# A helical minibinder for a Pseudomonadota glycosyltransferase

The target was a glycosyltransferase from Pseudomonadota, possibly a single domain of a larger protein.

Target sequence: MIDTLIVVKNNHYGLTRDAELLAGAIREFGVSVEVVGISERKLVDRLVGRKLARRAVHIERVFPQWLSAAQENFLIPNQERFPRRHLRRLRRCDLILTKTMEACGAFAGQGVPIEHLGFTSEDRFDPAVVRNWSRVLHLAGGSTLKGTDDVISLWDRHPEWPELVLVQKRQNAPARVADNVKLITGYIDDADLRRLQNECGIHLCPSRSEGWGHNIVEGLSCGALVITTDGAPMNEHIRPEFGLLVAAERSEARHLGTNHFVGLQALEQAIGAAIGMSWSAKQRMGELARQRFVEIDSGFHARAKQLLGSSSLPIER

Starting binder, 67 residues in three helices: SKEVEQFAEFAKKLVKRVSSSPEALIKAIEFLERQAKGNEDNKDIAEKMLKILRKKLKKFEKKKKKK

Backbone model:
């Protein structure tokens, strides 16, 4: 019998990353862990209720086909992607482990104990790469929730701004970009991406919603100046001493979370401030950003050991 | 310093990028004027690039008068 199963849906890139980060942390305590997909539950085992593990940790949402595979069932939710119709599945959970404080509020009152786990991201820092405090990075990938249309429209209006490096999947990418935008739509190997994350001193993350915000936290890990939305949960990672928060002009519900839409003028002003700031001031802020990443990562490992260690926690209801 | 060298590289790319548009030249001039005032380390480079940009803008103003 394995100690812990981590259950994920069909391998969305970000969700696979979450499972790998969590599994890595659990292995550090000497706890056996296996990552499984939702379709990997054998029908015979499900029908007879075969236990495969002491604990199952469901990522993003509750997967009914895996509930009978473990003695305990925990959920690590993404509130912005959690369908309201799935709330009734929470009765089958013994504990909700939240990545963010916003998620604590989003799942309150469902009759299931909640513990704040926090989370982490991969440490992307590479001290061999020379930082350019004039270059801006925006990692949109395949998502439409990163505020990429606002970013593109602002670079269309600002030929005087430094180069924007824009990483976006081809299906979402614009046909044309301004001359000061470097658009990357094809394959980028991990070493090249890591170099860009360290070379670009300003990371632009005006996300409308996040489950965790890996782009934000990876930017902190690189000691970059991060610009992000002043709305939960994005603003949980950033303090004014080392980053820039951009006011949202409107918000709307998204599942159990909230989409926050930055004001275009506020975003323009924050980008201009970051560009206009002295390079030594940005470097000082970047040192504090790096310290923030270390704080986030060590806090996650400490809480994960406490909450997911070798003994069952007494859960009071 | 490395900061000044990187600003110089940025400023050279800026001049090349904006040279074909009077609207872009105006924005770049305004941007570099702020840099020259607000950042002593970059002042000399910003002023050199301003001379180049102002000359290029003047060529567009000369063409406009001929029409």

The site comprised the target's Val130 to Ser134 loop, the stretch from Arg157 to Pro162, Asp179 and Asn180, and a helix end around Ile275 and Trp279. The starting binder faced it with helices 1 and 2. Every structure and every shift in binding described here came from computation, not experiment.

## Helix 3 and the Trp279 edge

The first candidate, Asn42Lys in the binder's helix 3, was predicted to bind far better and became the working design. Neither side chain held a steady contact with the target, but the binder's Glu3 gained a hydrogen bond to the backbone of target Trp279. The benefit may have been indirect, through the binder's shape or seating.

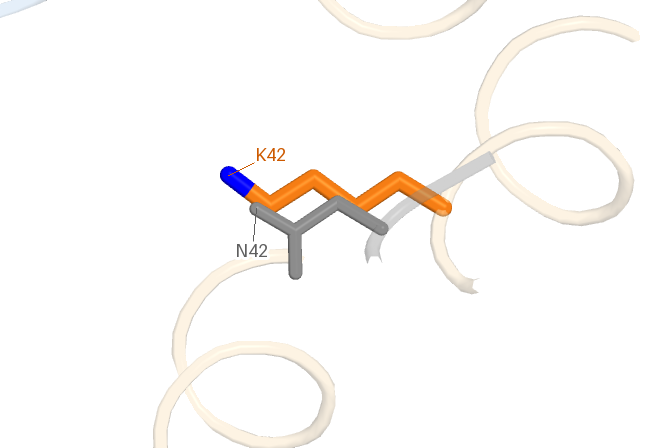
Asn42Lys, with no target residue near enough to draw; close-ups show old side chains in gray, new ones in orange and target residues in blue. These views use one predicted model apiece and draw its polar contacts as dashes; some don't hold up in repeat predictions, and the text doesn't count them.

Glu3Ala, in helix 1, was expected to hurt badly. Glutamate had lain against target Trp279 and hydrogen-bonded to its backbone, whereas the alanine version could not be placed reliably. A methyl group probably lacked both the reach and the polarity needed here.

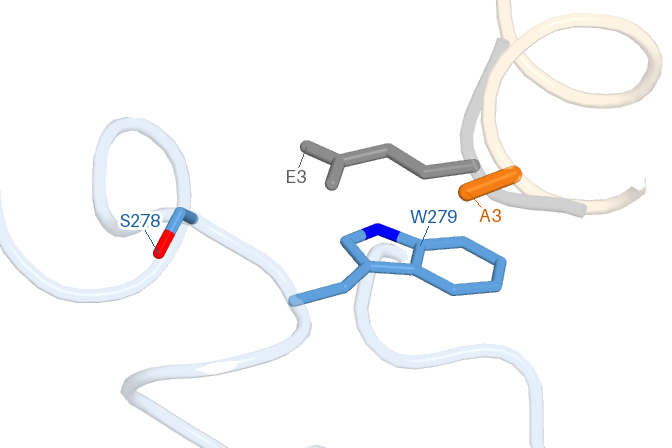
Glu3Ala laid onto the earlier pose, beside target Ser278 and Trp279.

Lys55Glu, in helix 3, ranked about level with the working design and was not kept. Neither residue engaged the target, which probably explains why reversing the charge mattered so little.

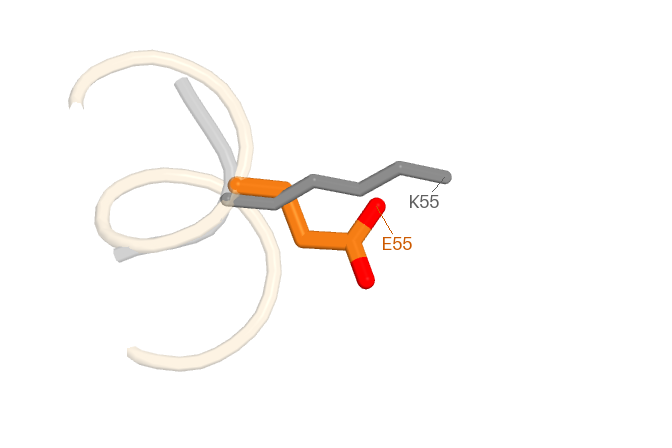
Lys55Glu, with no target residue close enough to show.

## Around the Pro159 loop

With Arg17Trp in helix 1, the candidate was expected to be a much weaker binder. Arginine had hydrogen-bonded to the backbone of target Pro159 and Trp161 while resting against Asp179 and Asn180. Tryptophan left the binding position uncertain, plausibly because a rigid indole cannot reproduce the spread of donors on a guanidinium group.

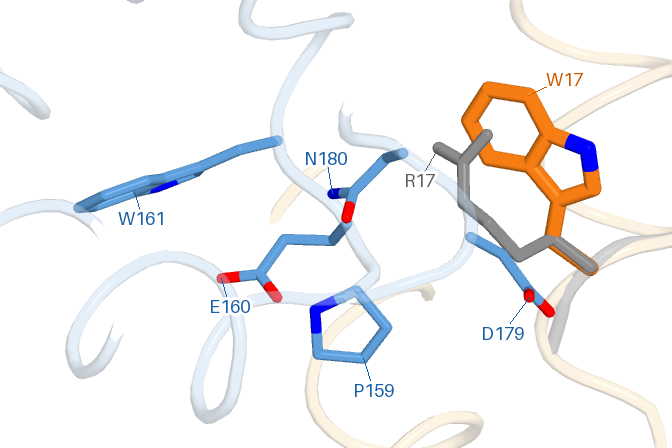
Arg17Trp overlaid on the earlier pose, with target Pro159, Glu160, Trp161, Asp179 and Asn180.

Lys27Arg and Gln35Asn, made together in helix 2, ranked far lower. Lysine had hydrogen-bonded to the backbone of target Arg157 and lain along Glu160, while glutamine only grazed Gly276. No dependable pose emerged. Both changes preserved chemistry but altered geometry, and either could have been responsible.

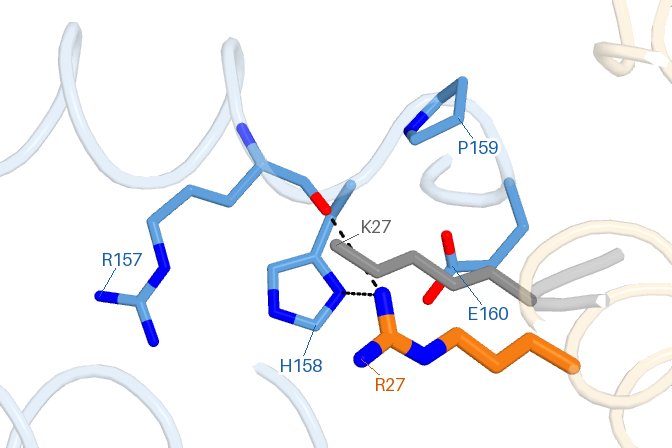
Lys27Arg near target Arg157, His158, Pro159 and Glu160.

Leu14Tyr, in helix 1, was predicted to bind far worse. Leucine had sat against target Glu160, and with tyrosine the model found no convincing placement. The longer, stiffer side chain may have crowded the loop.

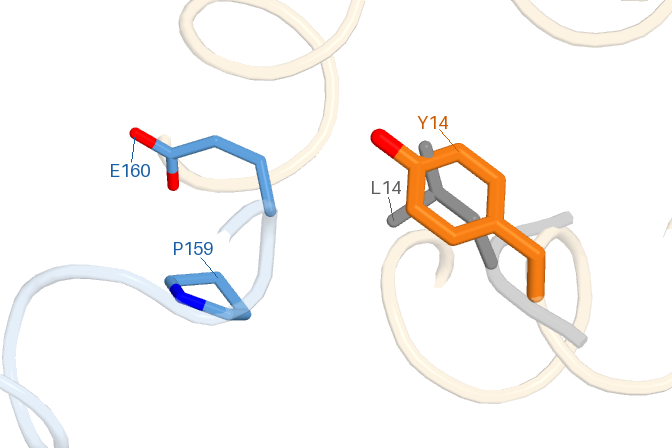
Leu14Tyr superimposed on the earlier pose, next to target Pro159 and Glu160.

Ser20Asn, in the loop after helix 1, was expected to hurt considerably. Neither residue made lasting contact with the target, yet the binder's Glu3 lost its hydrogen bond to the Trp279 backbone. An altered turn might have shifted the helices, but the local contacts offered no explanation.

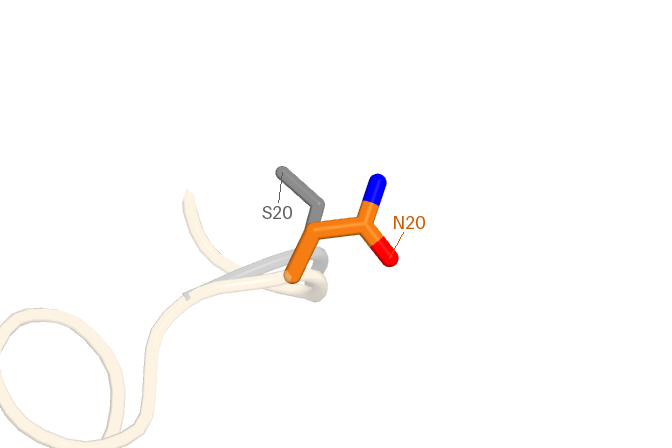
Ser20Asn, with no target residue within drawing range.

## The helix 1 tip and the hydrophobic middle

Lys2Glu was predicted to leave binding about the same, and was set aside. Lysine had brushed target Val130 and Trp279, and glutamate settled against Trp279. The sign of the charge seemed unimportant beside these nonpolar residues.

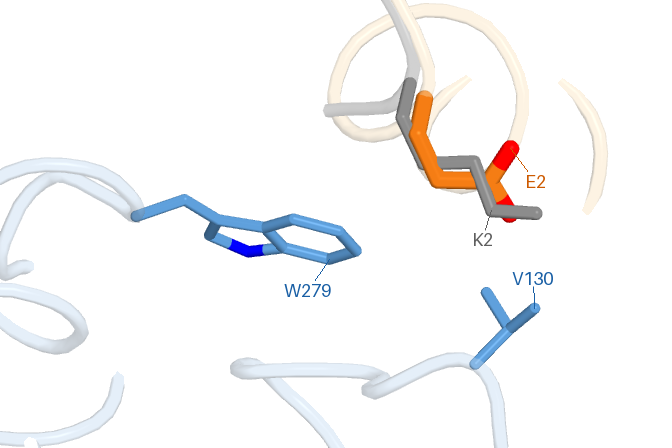
Lys2Glu beside target Val130 and Trp279.

The candidate combining Phe10Leu in helix 1 with Phe31Gln in helix 2 ranked much lower. Phe10 had covered target Trp161 and Pro162, and Phe31 had leaned on Glu160 and Ile275. Without them the pose was unreliable. Lost nonpolar surface was a likely cause, though the changes could not be separated.

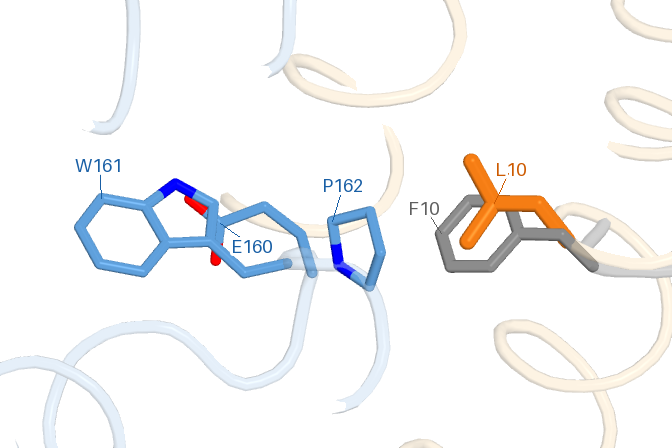
Phe10Leu laid onto the earlier pose, with target Glu160, Trp161 and Pro162.

Phe31Thr alone was expected to give a far weaker binder. The ring's contacts with target Glu160 and Ile275 gave way to an uncertain placement. Threonine, short, polar and a poor helix former, probably could not fill that space.

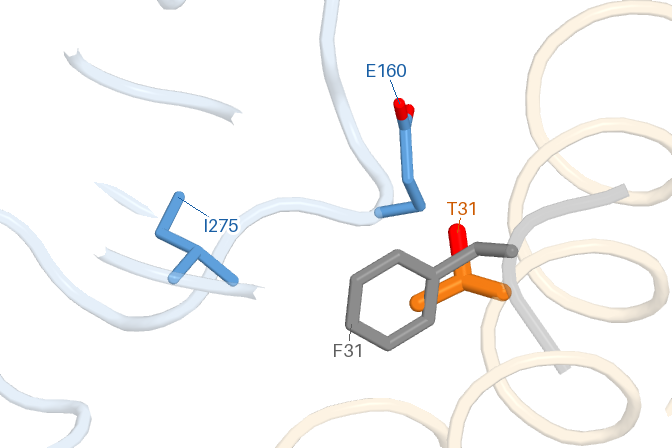
Phe31Thr near target Glu160 and Ile275.

Lys2Val with Gly38Asn was predicted to bind better, and both changes entered the working design. Valine nestled against target Val130 and Trp279, a natural setting for a nonpolar group. Position 38, in helix 2, had no steady contact before or after. The binder's Gln6 gained a hydrogen bond to target Asn132, while Glu3 lost its bond to the Trp279 backbone and Arg17 its bond to the Trp161 backbone. Valine offered the more visible explanation, but neither change was tried alone.

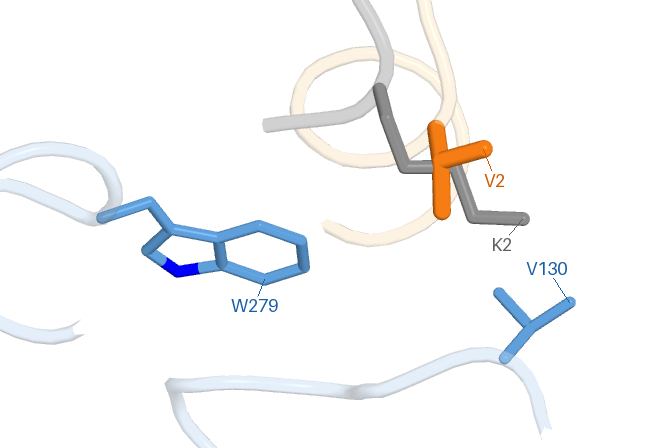
Lys2Val with target Val130 and Trp279.

## Along helix 2

Ala24Phe together with Lys27Arg ranked far below the working design. Alanine had fitted against target Pro159, and lysine had reached Glu160 and the Arg157 backbone. The binder now moved to a different pose, with Phe24 on target Met101 and His116, and Arg27 near the like charge of target Arg292. A bulky ring may not have fitted against Pro159, although Lys27Arg, present in an earlier poor candidate too, was also suspect.

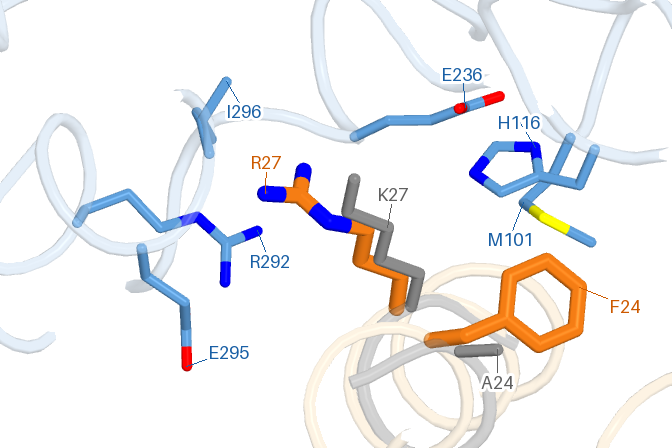
Ala24Phe and Lys27Arg, with the old binder laid onto the new pose near target Met101, His116, Glu236, Arg292, Glu295 and Ile296.

Gln35His was expected to hurt. Neither side chain held steadily to the target, and the binder's Arg17 even regained its hydrogen bond to the Trp161 backbone, so the contacts did not account for the decline.

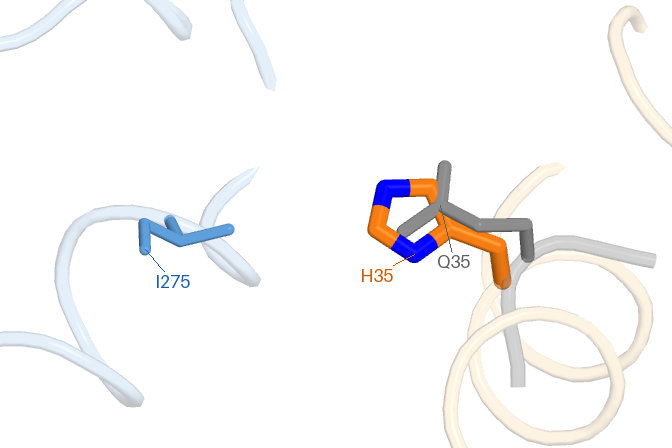
Gln35His near target Ile275.

Phe31Leu was expected to make a stronger binder and was carried forward. Leucine retained the ring's contacts with target Glu160 and Ile275 and added Trp161. Elsewhere, the binder's Phe7 came to rest on Trp279, and Gln6 exchanged its hydrogen bond to Asn132 for one to the Arg131 backbone while still lying against Asn132. Taken with the threonine result, this suggested that position 31 needed hydrophobic bulk, with leucine fitting more closely than a ring.

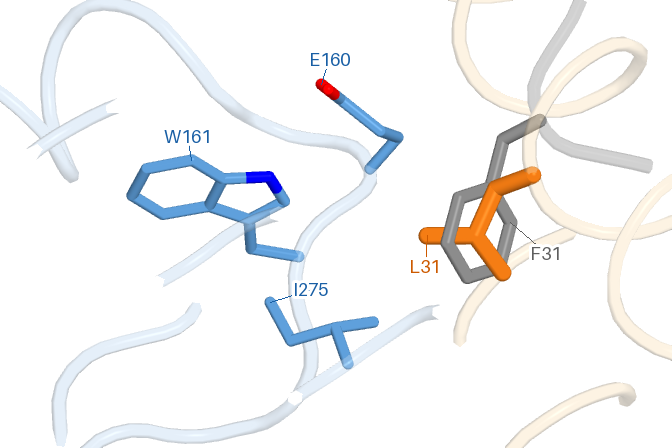
Phe31Leu among target Glu160, Trp161 and Ile275.

Gln35His, tried again on this working design, was predicted to bind far worse. Glutamine now hydrogen-bonded to target Trp279 and the Ile275 backbone, and with histidine no trustworthy pose was found. The shorter, stiffer imidazole probably could not match the amide's reach. These new bonds may explain why the same change cost more here than before.

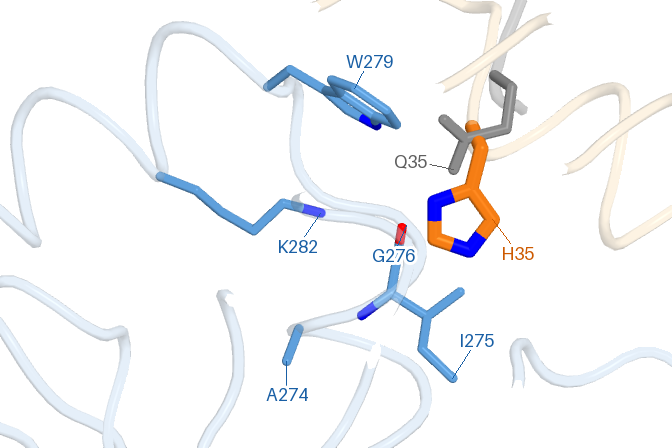
Gln35His overlaid on the earlier pose, with target Ala274, Ile275, Gly276, Trp279 and Lys282.

## The assembled interface

The best design carried Lys2Val, Phe31Leu, Gly38Asn and Asn42Lys. It was predicted to bind far better than the starting design, with a confidently modelled interface.

Final sequence: SVEVEQFAEFAKKLVKRVSSSPEALIKAIELLERQAKNNEDKKDIAEKMLKILRKKLKKFEKKKKKK

In this model, residues that had shown no steady contact when introduced now reached the target. The binder's Asn38 hydrogen-bonded to the Gly276 backbone and lay against Ser278, and Lys42 rested on Trp279.

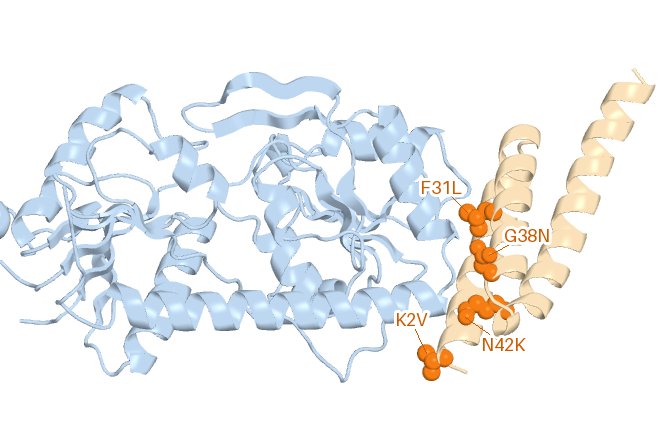
The final complex, target in pale blue and binder in pale orange, with side chains that differ from the start as orange spheres.

## What the site asks of a binder

The predictions favored a hydrophobic middle: binder Leu31 against target Glu160, Trp161 and Ile275, and Leu14 against Glu160. Phe10 on Pro162, compact Ala24 on Pro159 and Val2 on Val130 also belonged to the favored design, though each was changed only alongside another position or, for Val2, introduced with one.

Around that middle, they favored long polar side chains that reach the target's backbone: binder Arg17 to Pro159 and Trp161, Gln35 to Ile275, Gln6 to Arg131 and, on less direct evidence, Lys27 to Arg157. Target Trp279 was the hub at the other end, surrounded by binder Glu3, Gln6, Phe7, Gln35, Asn39 and Lys42.

The predictions argued against aromatic replacements at binder positions 14, 17 and 35, and possibly 24, and against alanine at 3, threonine at 31 and probably arginine at 27. Charge reversal was tolerated at 2 and 55. Positions off the interface still deserved care, since the models preferred serine to asparagine at 20 and lysine to asparagine at 42.